# Nanobody substitutions against a UPF0033 domain-containing protein

Target, a UPF0033 domain-containing protein: MDQSFNFPKQSPETAGKDISDKKGNVLDLKGTPCPINYVKAKLFLENLEAGDNLQIILDEGEPIKNVPESLKNDGHKILSIEKTGEFYKVTVKKG

Starting nanobody, numbered sequentially along the chain: DVQLQASGGGSVQAGGSLRLSCVASQNISSFFLTGWYRQVPGSQRERVALILDDNIKYAGSVEGRFTISRDNAKNSIYLQMNNLKPEDSAVYYCRASNFRSYWGQGTQVTVSS

Structure prediction before any mutation:
């Protein structure tokens, strides 16, 4: 039997919302320069199952310019890019 | 390069507990990925519990029974294994990784029914 590789389960206060989904994969790379930010994102994705999502938080400039393209070249899919204040939230589907 | 020394394995009856330790020769906090894997002969090495930056992930089969922790002052990562089952029997390996992966030598865990 394959066992999913998960974050710890949510606390009881979330019982009215189905948060048991694996949508809680978040990697905060604010302040992390290229190429270290890419290496961390790649390593995180290597430890997810195909089809899993990862939300990556990136600074503007070089990080948002380069990291999504590098992950796309690795065979992952960029599902969305959302600007939030002075940083970006990128949702990536593991390929 | 980095050396990892795993210890704490042994034989225990089902329902028992063991605590694994892995001591790094360098600052453990410098690694993005640290954690534990296990392998049964003839099978692929599987993930058990990982610390990915500040995110902790567990295999579903061990969630609620195993707890990973890290002590930066001792350059160590630990795996507290409670309510052990025969299917937890394996060689357990610690790993630390950034660009390059480093592996411990393994420590045997044997759980008898």
């Amino acid at each position: 039997m394959d066992q999913s590789f998960n974050f710890p389960k949510q606390s009881p206060e979330t019982a009215g919302k189905d948060i048991s989904d694996k949508k809680g994969n978040v990697l905060d790379l604010k302040g992390t320069p290229c190429p270290i930010n890419y290496v961390k994102a790649k390593l995180f994705l290597e430890n997810l199952e195909a089809g899993d999502n990862l939300q990556i938080i990136l600074d503007e400039g070089e990080p948002i310019k380069n990291v999504p393209e590098s992950l796309k070249n690795d065979g992952h899919k960029i599902l969305s890019i959302e600007k939030t204040g002075e940083f970006y939230k990128v949702t990536v589907k593991k390929g | 390069d980095v050396q990892l020394q795993a210890s704490g394995g042994g034989s225990v009856q089902a329902g028992g507990s063991l605590r694994l330790s892995c001591v790094a020769s360098q600052n453990i906090s410098s690694f993005f990925l640290t954690g534990w894997y296990r392998q049964v002969p003839g099978s692929q090495r599987e993930r058990v519990a990982l610390i990915l930056d500040d995110n902790i992930k567990y295999a579903g089969s061990v969630e609620g029974r195993f707890t990973i922790s890290r002590d930066n002052a001792k350059n160590s990562i630990y795996l507290q294994m409670n309510n052990l089952k025969p299917e937890d029997s394996a060689v357990y390996y610690c790993r630390a990784s950034n660009f390059r992966s480093y592996w411990g030598q393994g420590t045997q865990v044997t759980v008898s029914s």

All structures and binding outcomes here are computed predictions, not measurements.

Round 1. What does L52F + Y58F do to the starting design? Prediction: the pair is neutral, so the start remains the running best. In CDR2, Leu52 rests against the target's Phe44 and Asn47, while the larger Phe52 covers Lys40, Leu43 and Phe44 in a shifted pose. Residue 58 still touches target Pro8 but loses its backbone hydrogen bond to Asn6. Gains and losses may cancel.

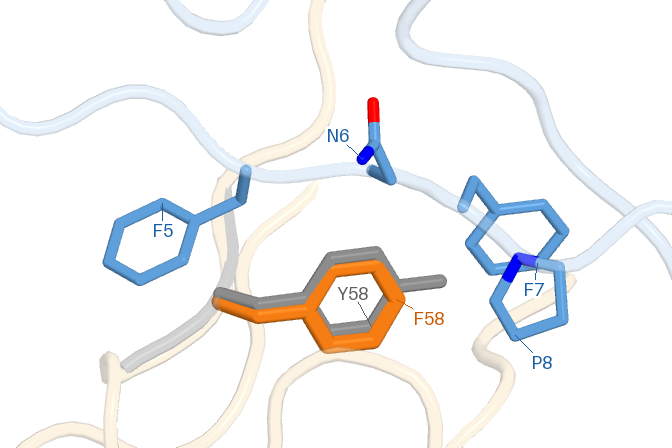
Y58F near target Asn6 and Pro8, with the old side chain gray, the new one orange and target residues blue. Throughout, dashed lines are the polar contacts of just the one model drawn; the description keeps to bonds found in a majority of the models.

Round 2. How does Y58P + A59M fare? Prediction: it is about as likely to bind, by the model, and is not kept. Proline, which has no backbone NH, gives up Tyr58's contacts with target Asn6 and Pro8. Residue 59 moves from target Phe5 to Asn47, and binder Asp53 gains a salt bridge to Lys40, perhaps compensating.

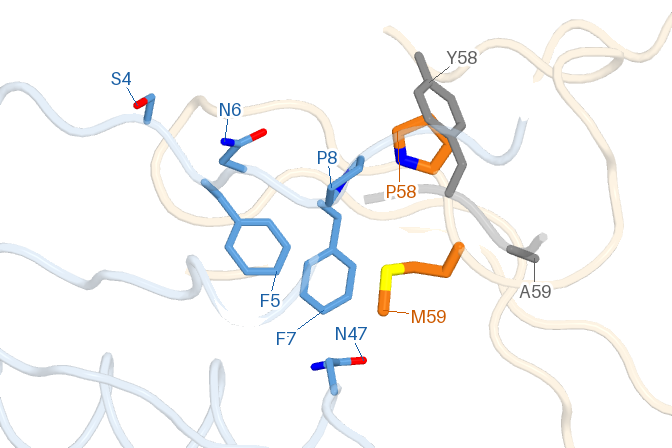
Y58P + A59M with target Phe5, Asn6, Pro8 and Asn47.

Round 3. What follows from L52W + N98V? Prediction: the effect is neutral, and the start stays. The nanobody adopts a different pose, with Trp52 against target Ile19 and Phe44 and hydrogen-bonded to the Val26 backbone. In CDR3, residue 98 only grazes target Val39 and Leu43 either way.

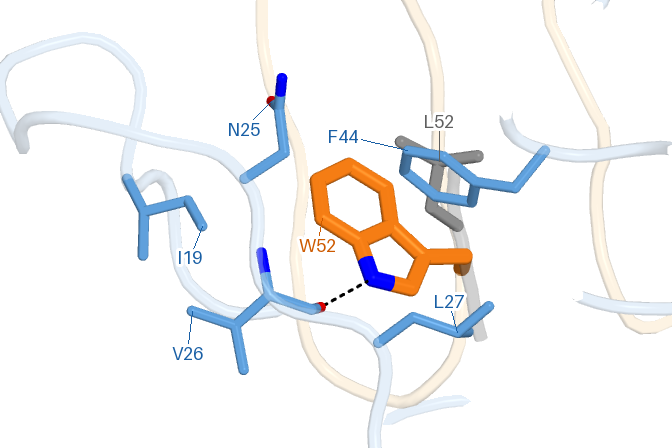
L52W among target Ile19, Val26 and Phe44.

Round 4. How does L50I + Y58N compare? Prediction: it is strongly beneficial and becomes the running best. Leu50 in CDR2 touches target Phe5 and Asn47, Ile50 only Asn47, and Asn58 has no lasting contact. As the pose shifts, binder Phe32 leaves target Leu27 and gains Ile36 and Val39, while framework Tyr37 hydrogen-bonds to Asn47. A better fit along the target's helical surface may be responsible, though similar contacts appear in neutral rounds.

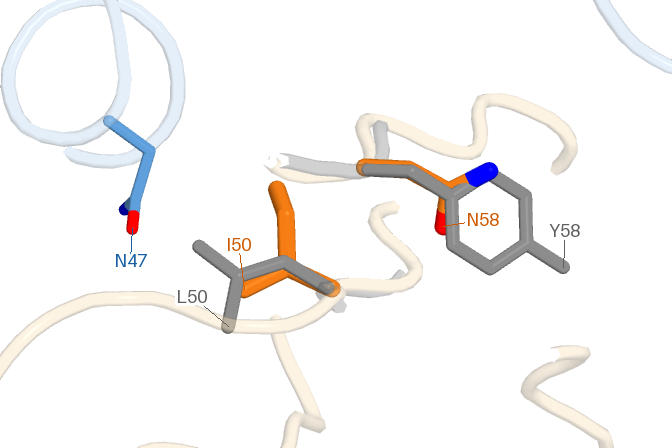
L50I + Y58N with target Asn47.

Round 5. What happens with I50N + L52S? Prediction: the pair is strongly deleterious and is discarded. Asn50 adds a hydrogen bond to target Asn47, but binder Tyr37 loses its own. Leu52 in the running best lies across target Lys40, Leu43 and Phe44, whereas small, polar Ser52 hardly reaches the surface. Losing nonpolar cover is a plausible cost, though neither substitution is tested alone.

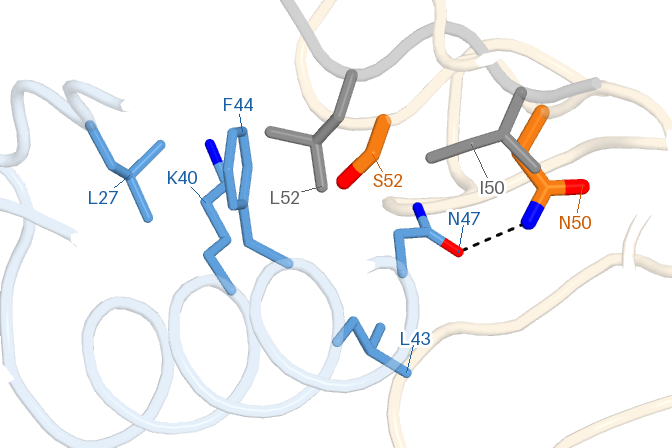
I50N + L52S with target Lys40, Leu43, Phe44 and Asn47.

Round 6. What is the effect of N58A + F99L? Prediction: the variant is much less likely to bind, by the model, and is dropped. Residue 58 has no stable contact before or after. In CDR3, Phe99 sits on target Pro35 and Val39, and Leu99 on Ile36 and Val39. Binder Phe32 slips off Ile36 and Val39, and Leu33 off Leu43, suggesting a disturbed hydrophobic cluster.

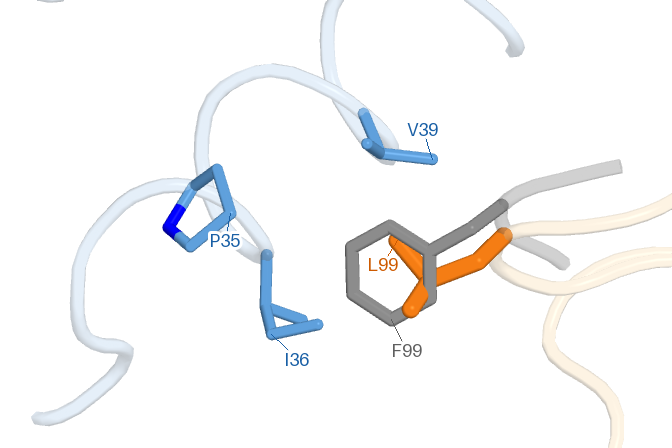
F99L beside target Pro35, Ile36 and Val39.

Round 7. How does F32L + L52M perform? Prediction: it is strongly deleterious, leaving the running best unchanged. Phe32 in CDR1 spans target Ile36, Val39, Lys40 and Leu43, and Leu52 covers the adjoining patch. The variant cannot be placed reliably on the target. Both replacements are nonpolar, so shape may matter here, but their effects cannot be separated.

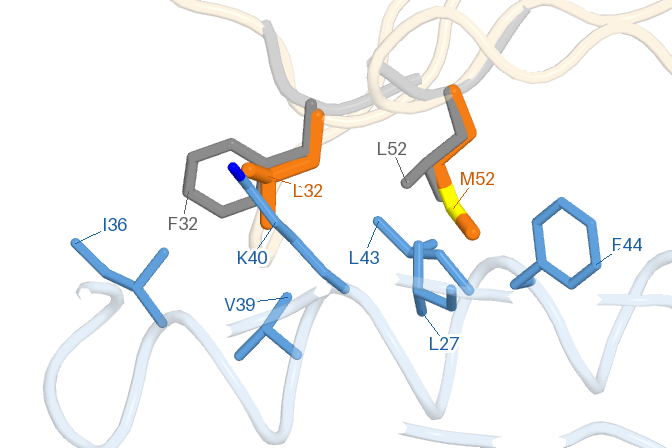
F32L + L52M laid onto the earlier pose, with target Ile36, Val39, Lys40, Leu43 and Phe44.

Round 8. What does L33V do? Prediction: binding is far less likely, by the model, so Leu33 stays. This CDR1 leucine meets target Leu43, and with valine no convincing pose emerges. The shorter side chain, branched next to the backbone, may fail to reach Leu43 or may reshape the loop.

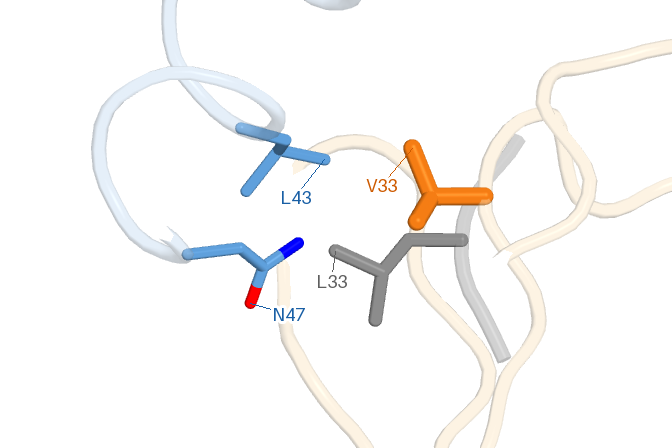
L33V near target Leu43 and Asn47.

Round 9. What comes of I56T? Prediction: the substitution is strongly deleterious and is set aside. Neither side chain at this CDR2 position holds a contact with the target, yet the pose shifts, separating binder Leu52 from target Lys40 and binder Lys57 from target Leu48. The effect is probably indirect, perhaps through support of the loop.

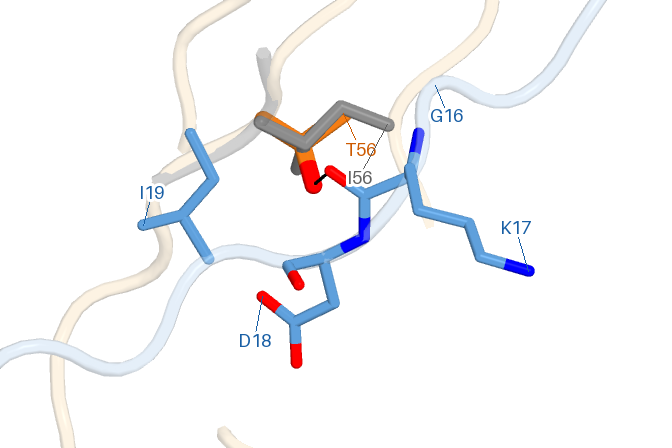
I56T with target Lys17, Asp18 and Ile19.

Round 10. Where does T34V + I50L lead? Prediction: the design is much less likely to bind, by the model, and is not carried forward. Residue 34 in CDR1 makes no consistent contact, and Leu50 touches target Asn47 as Ile50 does. However, framework Arg47 loses its packing against target Asn47 and its salt bridge to Glu49, while binder Leu52 leaves Lys40. Either substitution could cause this shift.

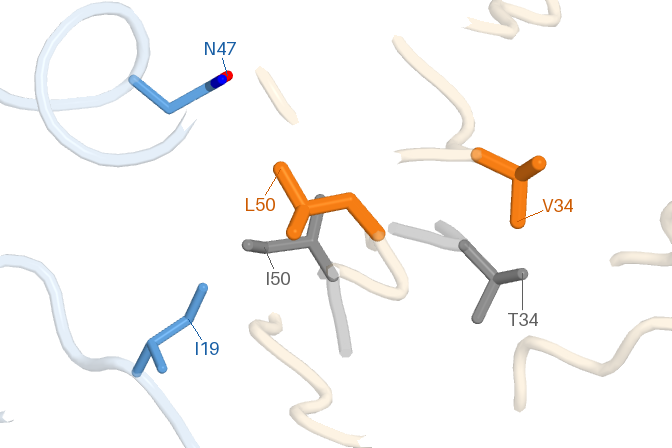
T34V + I50L with target Ile19 and Asn47.

Round 11. What about T34L alone? Prediction: it is strongly deleterious, and Thr34 is retained. Neither residue engages the target steadily, but binder Arg47 again parts from target Glu49, and binder Leu52 from Lys40. Threonine's small, polar side chain may help position its neighbors in a way leucine cannot.

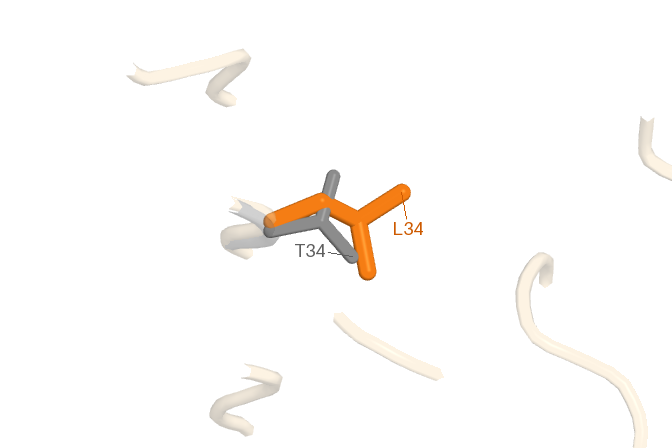
T34L, with no target residue close enough to be drawn.

Round 12. How does I50Y + I56L turn out? Prediction: the pair is strongly deleterious and is left behind. Ile50 lies against target Asn47, Ile56 has no regular partner, and the variant yields no trustworthy pose. Tyrosine may crowd Asn47, although the change at 56 could also contribute.

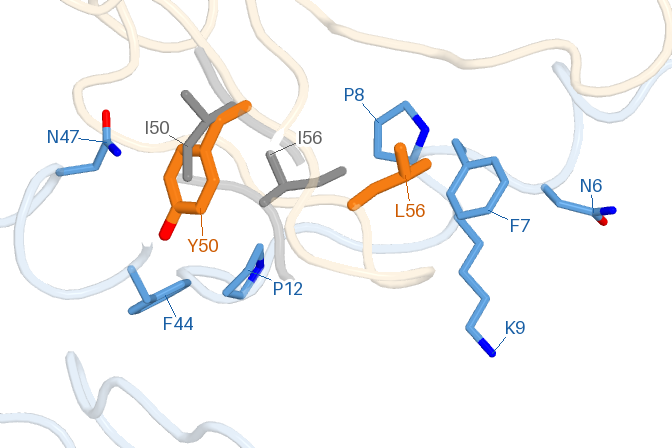
I50Y + I56L laid onto the earlier pose, with target Phe7, Phe44 and Asn47.

Round 13. What results from I50V + S97I? Prediction: the variant is far less likely to bind, by the model, so the running best stands. Val50, a carbon shorter than isoleucine, only brushes target Asn47. In CDR3, Ile97 touches target Leu43 as Ser97 does. Binder Phe32 slides from target Ile36 and Val39 to Leu27 and Phe44, which could reflect less bulk at 50, more at 97, or both.

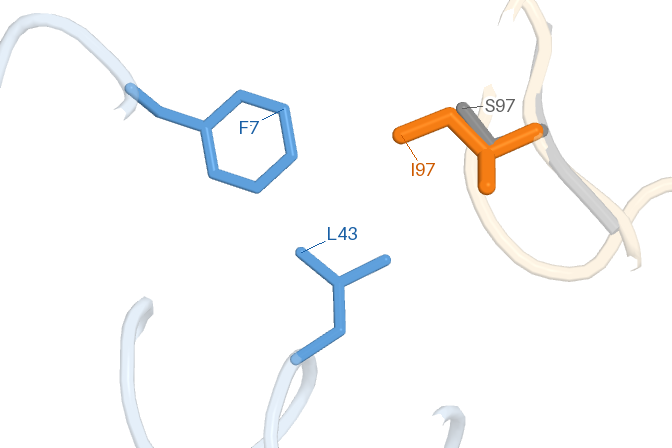
S97I with target Phe7 and Leu43.

Round 14. How does S97F fare? Prediction: it is deleterious and is not adopted. The ring adds target Val39 to serine's contact with Leu43, but binder Phe32 loses Ile36 and Val39, and binder Tyr37 loses its hydrogen bond to Asn47. Extra bulk here seems to displace useful neighbors.

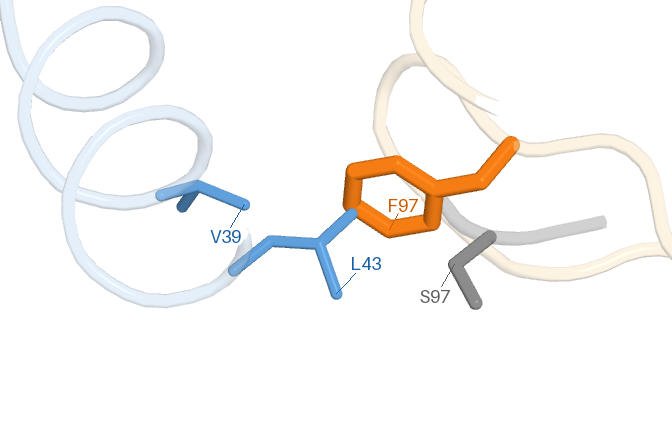
S97F against target Val39 and Leu43.

Round 15. What does N58Y do? Prediction: it is beneficial and gives the new running best. The pose shifts, but neither Asn58 nor Tyr58 keeps a contact with the target, so the contacts do not explain the gain. With the original tyrosine restored, L50I is the only difference from the start and accounts for the overall predicted improvement.

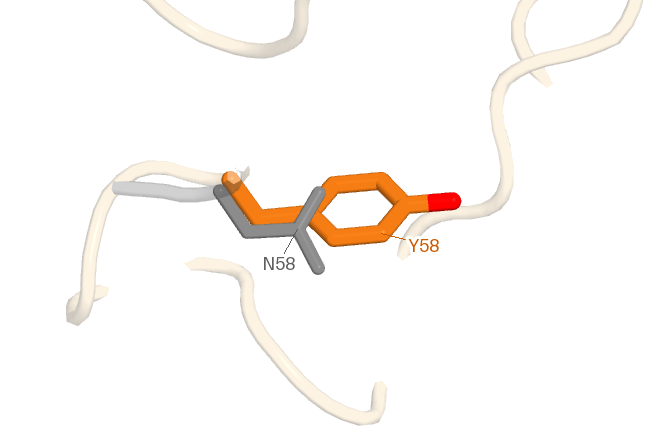
N58Y, with no target residue near enough to be drawn.

Round 16. What is the outcome of D54E + N55Y? Prediction: the design is less likely to bind, by the model, and is dropped. In CDR2, Asp54 has no settled contact and Glu54 just grazes target Lys17. Tyr55 keeps Asn55's contact with target Phe44, adds Ile19 and Leu27, and hydrogen-bonds to the Asp28 backbone. The pose shifts, and these added contacts leave the decline unexplained.

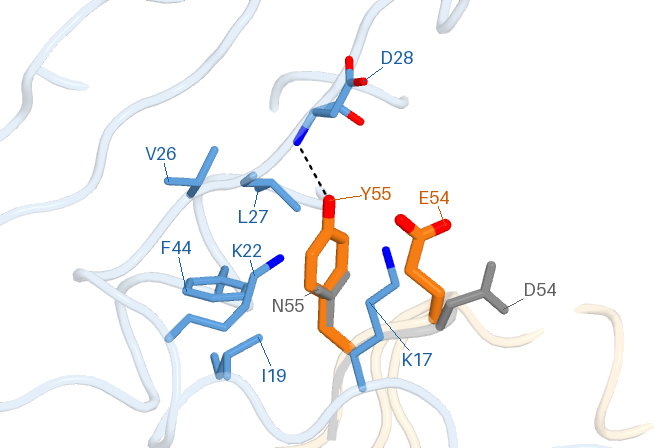
D54E + N55Y with target Lys17, Ile19, Leu27, Asp28 and Phe44.

Round 17. What happens with L52Y? Prediction: it is strongly deleterious, so Leu52 stays. Leucine covers target Lys40, Leu43 and Phe44, while tyrosine produces no dependable pose. Size alone is a doubtful explanation, since Phe52 and Trp52 appear in neutral variants of the start. The hydroxyl may suit this largely nonpolar patch poorly, or the present pose may leave less room.

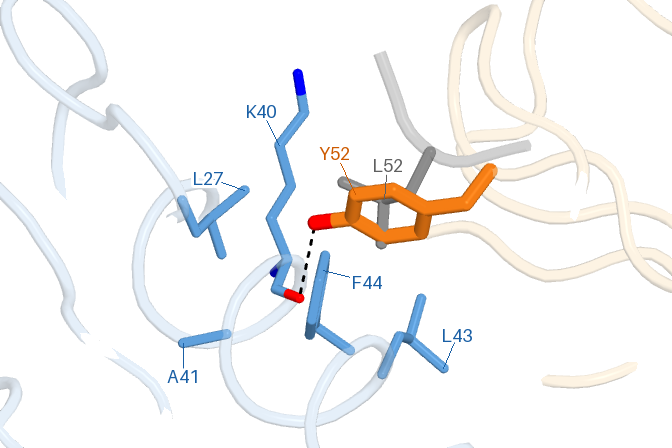
L52Y among target Lys40, Leu43 and Phe44.

Round 18. How does N98H + F99L compare? Prediction: binding is much less likely, by the model, and the running best holds. Asn98 only skims target Val39 and Leu43, while Phe99 rests on Pro35 and Val39. The variant has no reliable pose. Both variants containing F99L fare badly, suggesting that the ring matters, though neither isolates it.

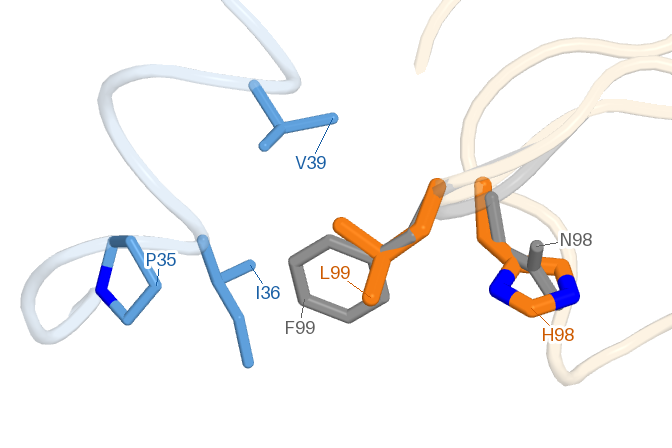
N98H + F99L laid onto the earlier pose, with target Pro35, Ile36 and Val39.

The overall best is the round 15 design, the start plus L50I. It is far more likely to bind than the start, by the model, and its predicted interface is moderately confident.

Final sequence: DVQLQASGGGSVQAGGSLRLSCVASQNISSFFLTGWYRQVPGSQRERVAIILDDNIKYAGSVEGRFTISRDNAKNSIYLQMNNLKPEDSAVYYCRASNFRSYWGQGTQVTVSS

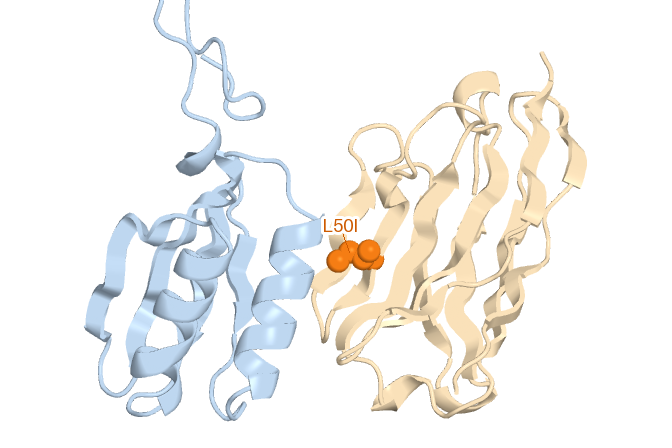
The final complex, with the target pale blue, the binder pale orange and the side chain that differs from the start as orange spheres.

For this target, the predictions favor nonpolar cover of the helical surface from Pro35 to Phe44. The binder supplies aromatic Phe32 over Ile36, Val39, Lys40 and Leu43, and Phe99 over Pro35 and Val39. Leu33 meets Leu43, Leu52 spans Lys40, Leu43 and Phe44, and a small Ser97 fits beside Leu43. Against target Asn47, isoleucine is the preferred residue at binder position 50.

Polar partners complete the modelled interface, though none is substituted directly. Binder Tyr37 and Arg47 hydrogen-bond to target Asn47, and salt bridges join binder Arg47, Asp53 and Arg95 to target Glu49, Lys40 and Glu46, respectively.

The predictions also favor keeping binder Thr34, Ile56 and Tyr58, despite their lack of steady target contacts. They argue against valine at 33, tyrosine at 52 and bulk at 97, and, less directly, against replacing Phe32 or Phe99 with leucine.